# Reshaping a minibinder against a Pseudomonas GFA family protein

The target is a GFA family protein from Pseudomonas.

Target sequence: MTEVYQGSCLCTAIRYELLTTPKAVTHCHCAQCRKGHGAAFASYASVPRSALRILNGAEYITQYSSSESVLREFCARCGSTLFWSRSQGEFTDWVSIALGTLD

Starting binder: GPNLSDLYVILVDGDSRRIARRVRRAARKFPDVDVEIRRDSPTTVVITMRTDDERARDRFQQAVFRIAIDENLTMDIGPEENLPPVNQ

Structure prediction before any mutation:
């Protein structure tokens, strides 16, 4: 039995689902998160990468490396920030989901 | 500019005594990170981490994130200079 969550960017060209409940809701007040989202803070929750499935629009997912170990992904059409992840360390097999993109 | 390796983390929605104990245990593995831990309520732990070693700070931050995952906590994180006032 698995709970399924669905999400999308603003223009809906990118649609995804999460096969597990996202964990560790995080509100990040760091400068990169504030700049990246145009907001007072950014909110994320995390799943294993294997639980994230892109349903449509993978070709619109654009990546930005904001440091040597952090990858930020957003929609090329509408600019919605979608995913945050690490390229080094314990959690390279996890991805953080921008909460506002969940449906 | 300011030392960007200095951070706060606020962990909420868990048993603060147990969480503080786990954080303190994790901090022992990072002697080069100056960690302060405060319980603000039965469900809130405030952590500061100060270091000149960005890699050590990042690894300790990941250890804290492991605790947040395991206990499914809500986490606020930001530059230490922006830590909200605790008590007047």
């Amino acid at each position: 039995m698995t709970e399924v969550y669905q999400g999308s960017c603003l223009c809906t060209a990118i649609r995804y689902e999460l096969l597990t409940t996202p964990k560790a809701v995080t509100h990040c007040h760091c400068a990169q998160c504030r700049k990246g989202h145009g907001a007072a803070f950014a909110s994320y929750a995390s799943v294993p990468r294997s639980a994230l499935r892109i349903l449509n629009g993978a070709e619109y997912i654009t990546q930005y490396s904001s440091s040597e170990s952090v990858l930020r992904e957003f929609c090329a059409r509408c600019g919605s920030t979608l995913f945050w992840s690490r390229s080094q360390g314990e959690f390279t097999d996890w991805v953080s989901i921008a909460l506002g993109t969940l449906d | 500019g300011p030392n960007l390796s200095d951070l706060y983390v606020i962990l909420v929605d868990g048993d603060s005594r147990r969480i503080a104990r786990r954080v303190r245990r994790a901090a022992r593995k990072f002697p080069d990170v100056d960690v302060e831990i405060r319980r603000d309520s039965p469900t809130t732990v405030v952590i500061t981490m100060r270091t000149d070693d960005e890699r050590a700070r990042d690894r300790f931050q990941q250890a804290v994130f492991r605790i947040a995952i395991d206990e499914n906590l809500t986490m606020d994180i930001g530059p230490e200079e922006n830590l909200p006032p605790v008590n007047q």

Nothing here was measured: all structures and outcomes are computed predictions.

## The second helix and the pairing strand

Round 1 makes Q62P+R66H+N72Q. In the binder's second helix, Gln62 rests on target Arg86 and Phe91 and hydrogen-bonds to the backbone of target Glu90, while Arg66 forms a salt bridge with that glutamate and touches the same phenylalanine. Binder loop residue Asn72 meets target Lys23 and Ala24. The variant ranks far worse, so the start remains the running best. Pro62 and His66 still touch target Phe91, but Gln72 disengages and the salt bridges to target Arg86 and Glu90 disappear. Proline may distort the helix, though its effect is not isolated.

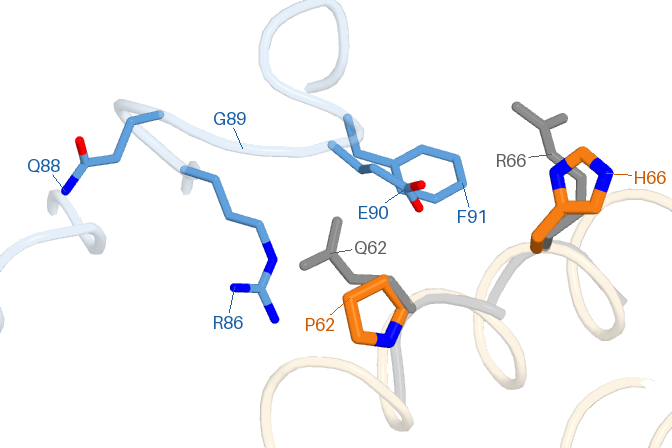
Q62P+R66H beside target Arg86, Glu90 and Phe91, with old side chains gray, new ones orange and target residues blue. In every panel, a dashed line is a polar contact in that particular model; the text follows the consensus of the predictions, so the two can differ.

Round 2 tries I77Q in the binder's fourth strand, where Ile77 pairs with the backbone of target His27 and His29 and leans on target Cys28. Predicted binding is essentially unchanged, and the mutation is not kept. Gln77 preserves these contacts and adds target Thr26. The position probably tolerates the swap because its hydrogen bonds come from the backbone.

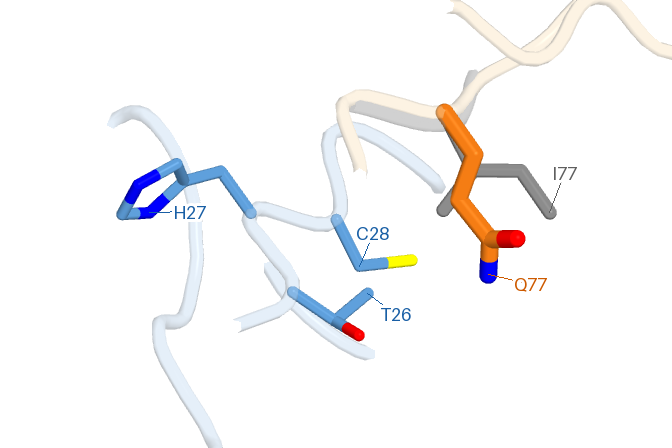
I77Q alongside target Thr26, His27 and Cys28.

In round 3, F65Y+I69L+N72W alters the helix and the following loop. Binder Phe65 lies against target Ala24 and Phe91, Ile69 against target Ala24 and Trp94, and Asn72 bonds to the backbone of that alanine. The combination is predicted to impair binding and is dropped. Tyr65 gains a hydrogen bond to target Ser46, Leu69 adds target Lys23 and Phe91, and Trp72 covers target Thr21 and Lys23 but loses the asparagine's bond. Extra contacts need not mean a better fit.

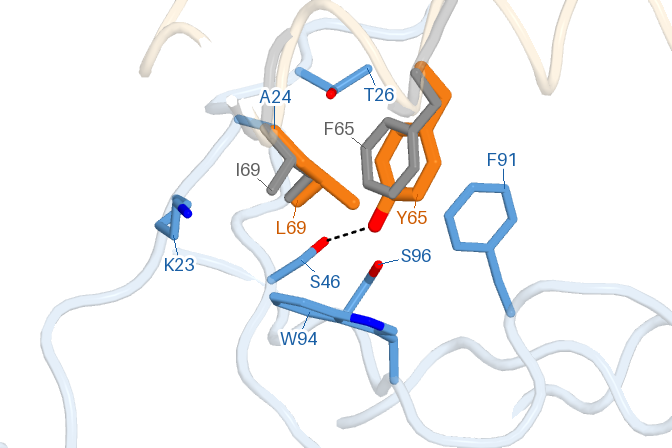
F65Y+I69L among target Lys23, Ala24, Ser46, Phe91 and Trp94.

Round 4 introduces P79D in the fourth strand, where Pro79 only grazes target His29. It ranks about the same, so proline stays. Asp79 brushes target Cys30 and Ala31, while binder Asn82 and Pro84 settle against target His29. The side chain seems too peripheral to matter much.

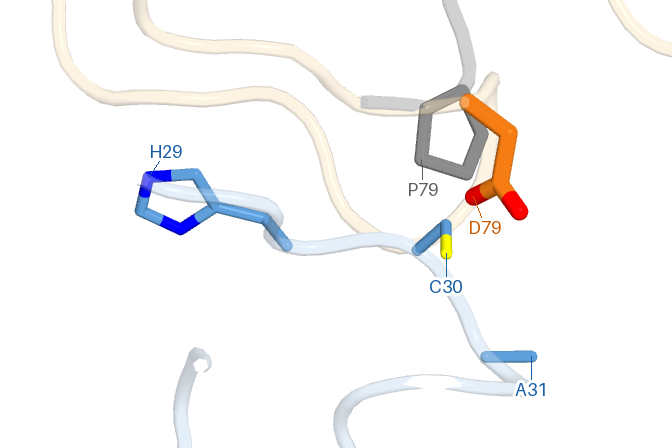
P79D near target His29, Cys30 and Ala31.

Round 5, Q62N, shortens the helix residue that meets target Arg86, Glu90 and Phe91. Predicted affinity stays about level, and glutamine is retained. Asn62 hydrogen-bonds to target Arg86 and Glu90 and still touches target Phe91, while binder Asp58 and Arg66 lose their salt bridges. Those bridges appear dispensable, at least when other polar contacts replace them.

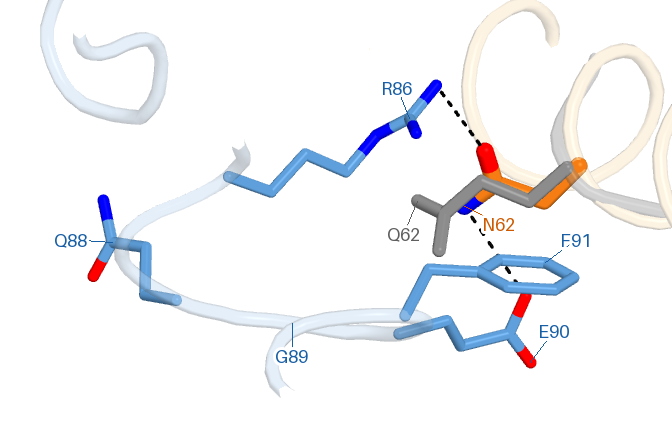
Q62N facing target Arg86, Glu90 and Phe91.

Round 6 combines D58Y+R66I+I69V along the helix. Asp58 and Arg66 pair with target Arg86 and Glu90 respectively, and Ile69 sits on target Ala24 and Trp94. The design comes out behind in the prediction and is set aside. Tyr58 hydrogen-bonds to target Arg86, Ile66 retains only target Phe91, and Val69 trades target Ala24 for Lys23. Binder Asn72 also lets go. Lost charge pairs and a loosened loop could both contribute.

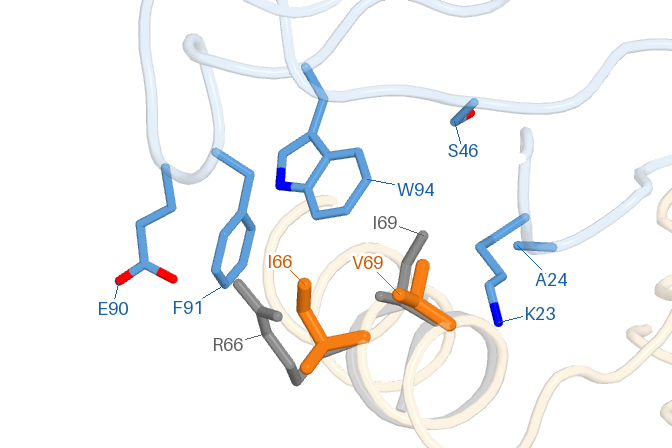
R66I+I69V with target Lys23, Ala24, Glu90, Phe91 and Trp94.

Round 7 tests M75F. In the fourth strand, Met75 pairs with the backbone of target Val25 and His27 and lays its side chain on target Thr26. Predicted affinity is lower, so methionine stays. Phe75 makes the same contacts, although binder Gln62 slips off target Phe91. The contacts offer little explanation; perhaps a rigid ring fits less comfortably than a flexible chain.

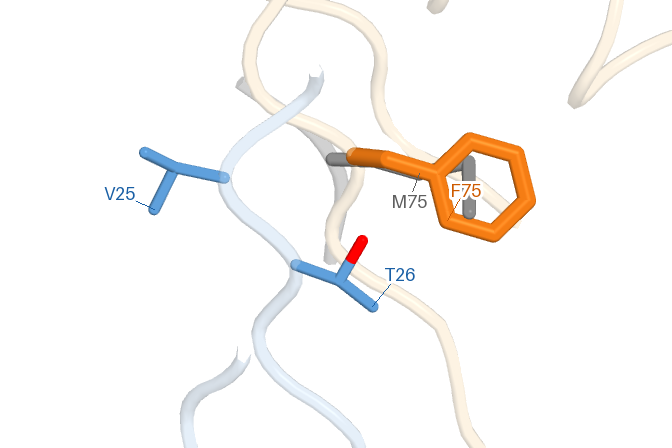
M75F next to target Val25 and Thr26.

## The target's His29 loop and Arg86 patch

Round 8 makes Y8W in the binder's first strand, where Tyr8 only skims target His29. The mutation is predicted to improve binding, and this design becomes the running best. Trp8 rests against target Cys30. Binder Asp76 now also presses on target His29, and binder Asn82 gains hydrogen bonds to that histidine, one through its own backbone. The larger ring plausibly spans a gap that tyrosine cannot, helping its neighbors settle on this target loop.

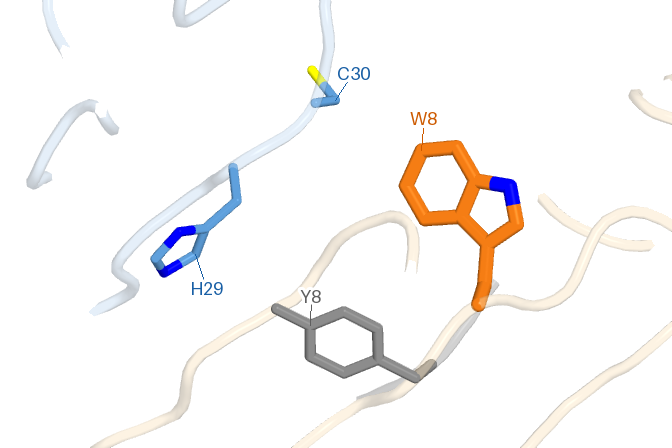
Y8W beside target His29 and Cys30.

Round 9 adds D58L+F65W+N82D to the Trp8 design. Here Asp58 pairs with target Arg86, Phe65 touches target Phe91, and loop residue Asn82 engages target His29 and Arg34. The variant ranks worse and is discarded. Trp65 extends to target Ser46 and Trp94, and Asp82 forms a salt bridge with target Arg34. However, Leu58 finds no lasting partner, and binder Gln62 and Arg66 lose their polar links to target Glu90. The bulky tryptophan might displace the helix, but any of the mutations could be responsible.

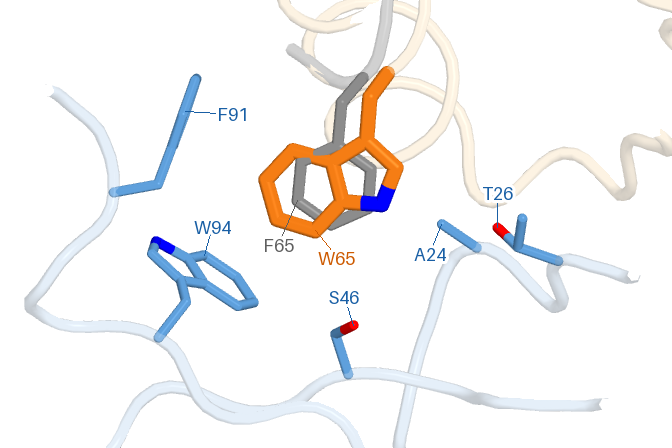
F65W amid target Ala24, Ser46, Phe91 and Trp94.

Round 10 applies D58S+Q62K+L83M. Asp58 and Gln62 both contact target Arg86, while Leu83, in the binder's tail, lies on target His29. Predicted binding is sharply reduced, leaving the running best as it is. Ser58 and Met83 make no stable contact, and binder Asn82 loses the bond from its backbone to target His29. Lys62 puts a positive charge beside target Arg86 just as the compensating aspartate is removed, so repulsion is a likely contributor.

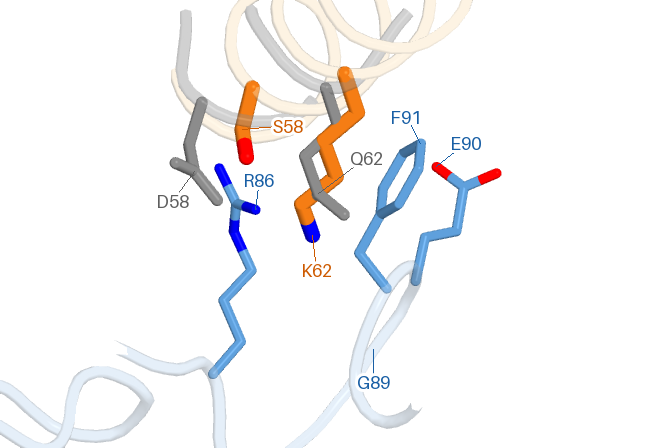
D58S+Q62K near target Arg86, Glu90 and Phe91.

## The hydrophobic patch and the binder's loops

Round 11 brings I69M+M75S+D76L. Ile69 touches target Ala24 and Trp94; on the strand, Met75 covers target Thr26, and Asp76 meets target His27 and hydrogen-bonds to target His29. The design falls far behind in the prediction and is not kept. Met69 adds target Lys23 and Ser46, but Ser75 retains only backbone pairing and Leu76 hardly reaches either histidine. Binder Asn82 also loses its bonds to target His29. This suggests that the strand needs its side chains as well as its backbone.

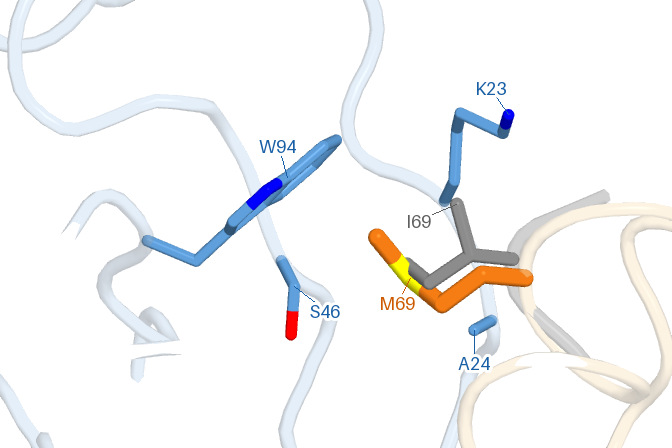
I69M among target Lys23, Ala24, Ser46 and Trp94.

Round 12 makes I69L alone, moving the branch point of the side chain that sits on target Ala24 and Trp94. Predicted affinity is much lower, and the running best stands. Leu69 keeps both partners and adds target Phe91. Elsewhere, binder Leu73 loses its backbone pairing with target Val25, and binder Asp76 and Asn82 each lose part of their hold on target His29. The cost may therefore come from a shift in how this particular binder sits.

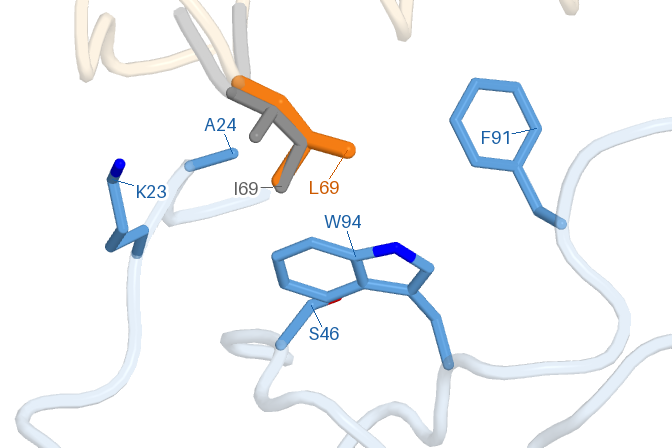
I69L against target Ala24, Phe91 and Trp94.

In round 13 the mutations are R55Q+I69V+L73K. Helix residue Arg55 forms a salt bridge with target Glu68, Ile69 contacts target Ala24 and Trp94, and loop residue Leu73 pairs with the backbone of target Val25. Together they are predicted to impair binding, and none is carried forward. Gln55 disengages, Val69 reaches only target Trp94, and Lys73 merely brushes target Ala24 and Val25. Each site gives something up, so the penalty may be shared.

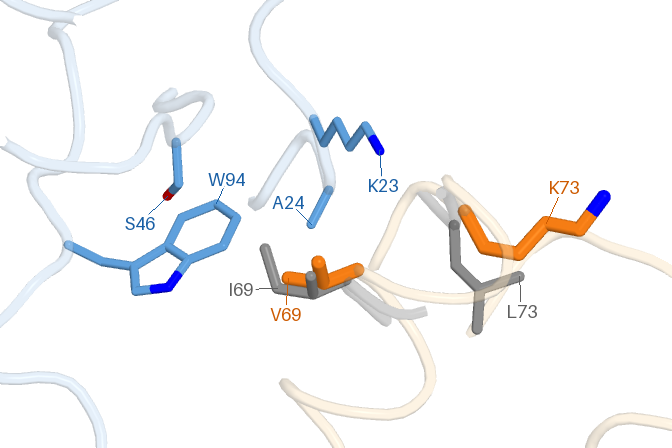
I69V+L73K near target Lys23, Ala24 and Trp94.

Round 14 tries Q62R+F65V+I69R on the helix face that covers target Ala24, Arg86, Phe91 and Trp94. It ranks far worse and is rejected. The prediction cannot place the binder reliably, so no new contacts can be described. Shrinking an aromatic residue while adding positive charges near an arginine and a hydrophobic patch would plausibly disrupt this face.

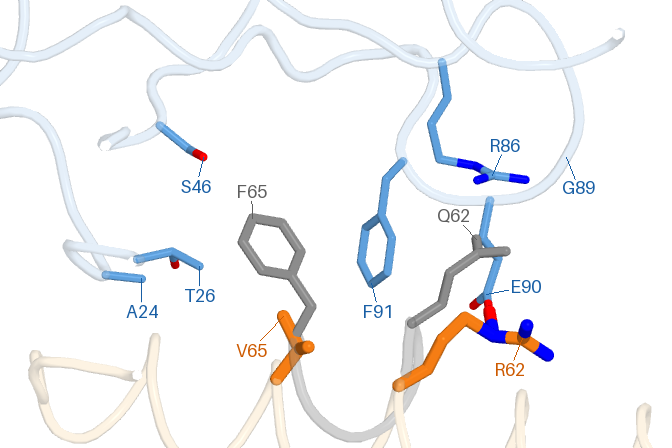
Q62R+F65V with target Ala24, Arg86, Glu90 and Phe91.

Round 15 makes F65I+L73R+L83Y, replacing binder residues that contact target Phe91, Val25 and His29 respectively. Predicted binding is greatly reduced, and the set is dropped. Tyr83 still lies on target His29, but Ile65 has no consistent partner and Arg73 loses the backbone pairing. Isoleucine probably lacks the reach and flat surface of phenylalanine, although the accompanying mutations prevent a firm attribution.

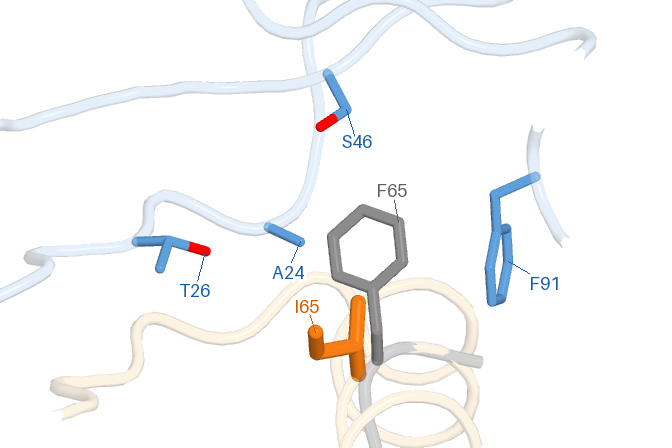
F65I facing target Ala24, Thr26, Ser46 and Phe91.

Round 16 isolates L83M, at the tail residue resting on target His29. The variant comes out behind in the prediction and is not adopted. Met83 makes no lasting contact. Binder Trp8 gains target His29, but binder Asp76 and Asn82 loosen their hold on it, and Asn82 leaves target Arg34. In this sequence context, the more flexible methionine may anchor the tail less well.

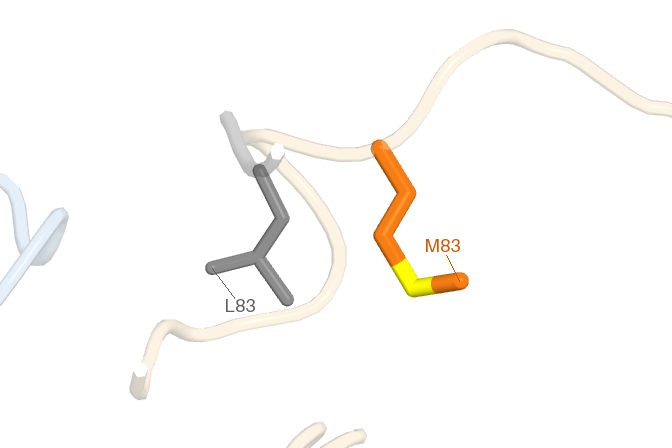
L83M with the old binder overlaid on the new pose, and no target residue near enough to draw.

Round 17 joins V9T+I69L+L83M. Val9, in the binder's first strand, has no regular target contact; Ile69 touches target Ala24 and Trp94, and Leu83 touches target His29. Predicted affinity is higher, and all three mutations join Y8W in the running best. Thr9 still has no stable target partner. Leu69 adds target Phe91 and a hydrogen bond from its backbone to target Lys23, Met83 now holds target His29, and binder Asn82 keeps its bonds there. Binder Gln62 and Leu73 lose their hydrogen bonds to the target backbone.

I69L and L83M each rank worse alone, so the effects are not additive. Thr9 may adjust the binder's fold to accommodate them, but neither V9T alone nor the other two as a pair is tested, and the credit belongs to the combination.

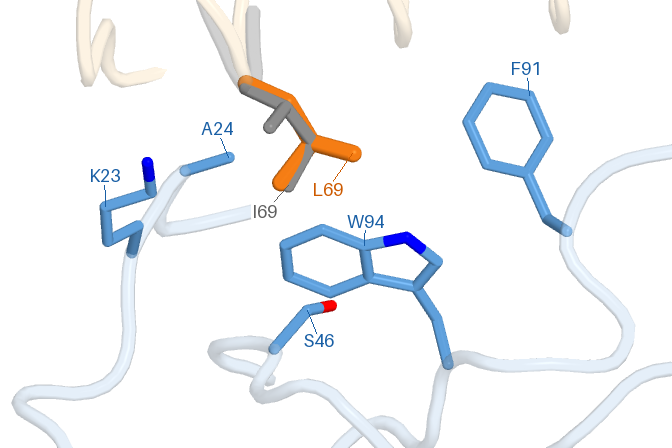
I69L among target Lys23, Ala24, Phe91 and Trp94.

Round 18 introduces A68T at a helix position that just grazes target Ala24. Predicted binding is about the same, and alanine is retained. Thr68 is equally marginal, while binder Leu69 exchanges its hydrogen bond to target Lys23 for a packing contact. This position probably lies too near the rim for a small change to register.

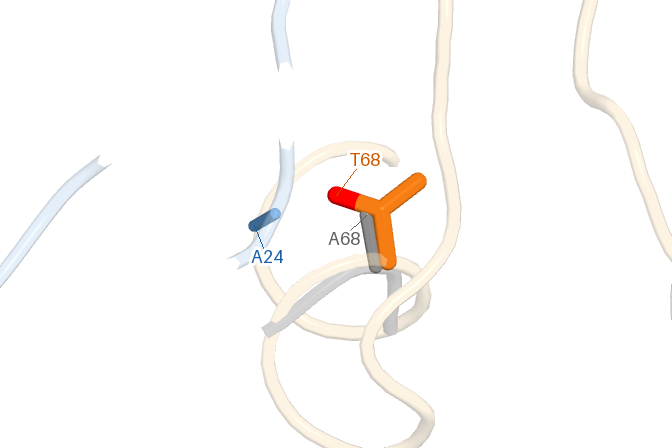
A68T beside target Ala24.

## The whole interface

The best design overall is that of round 17, carrying Y8W+V9T+I69L+L83M. It ranks far better than the start, and its interface is predicted with confidence.

Final sequence: GPNLSDLWTILVDGDSRRIARRVRRAARKFPDVDVEIRRDSPTTVVITMRTDDERARDRFQQAVFRIALDENLTMDIGPEENMPPVNQ

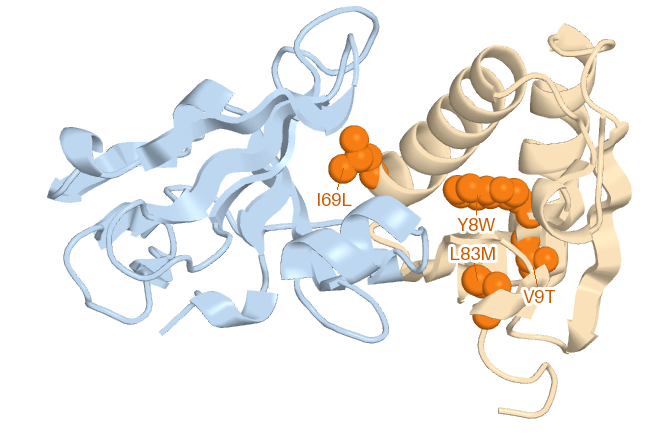
The final complex, with the target pale blue, the binder pale orange and the side chains of Y8W+V9T+I69L+L83M as orange spheres.

The predictions favor a binder strand that pairs with target Val25, His27 and His29 through the backbones of positions 75 and 77. Position 77 accepts isoleucine or glutamine, whereas methionine is preferred to phenylalanine at 75. Around target His29 and Cys30, they favor a large aromatic at binder position 8, hydrogen bonding from Asp76 and Asn82, and a hydrophobic residue at 83 that stays in contact.

On the binder's helix, they favor Phe65 and a medium-sized aliphatic residue at 69 against target Ala24, Phe91 and Trp94. Leucine at 69 comes out ahead only alongside V9T+L83M. A neutral amide suits position 62, and binder Arg55, Asp58 and Arg66 complement target Glu68, Arg86 and Glu90.

The predictions disfavor designs with proline or positive charge at 62, replacements for Phe65, valine or arginine at 69, or positive charge at 73, though all this evidence comes from combined mutations. They also repeatedly disfavor designs in which the backbone of binder Asn82 loses its hydrogen bond to target His29, even when the mutation itself lies elsewhere.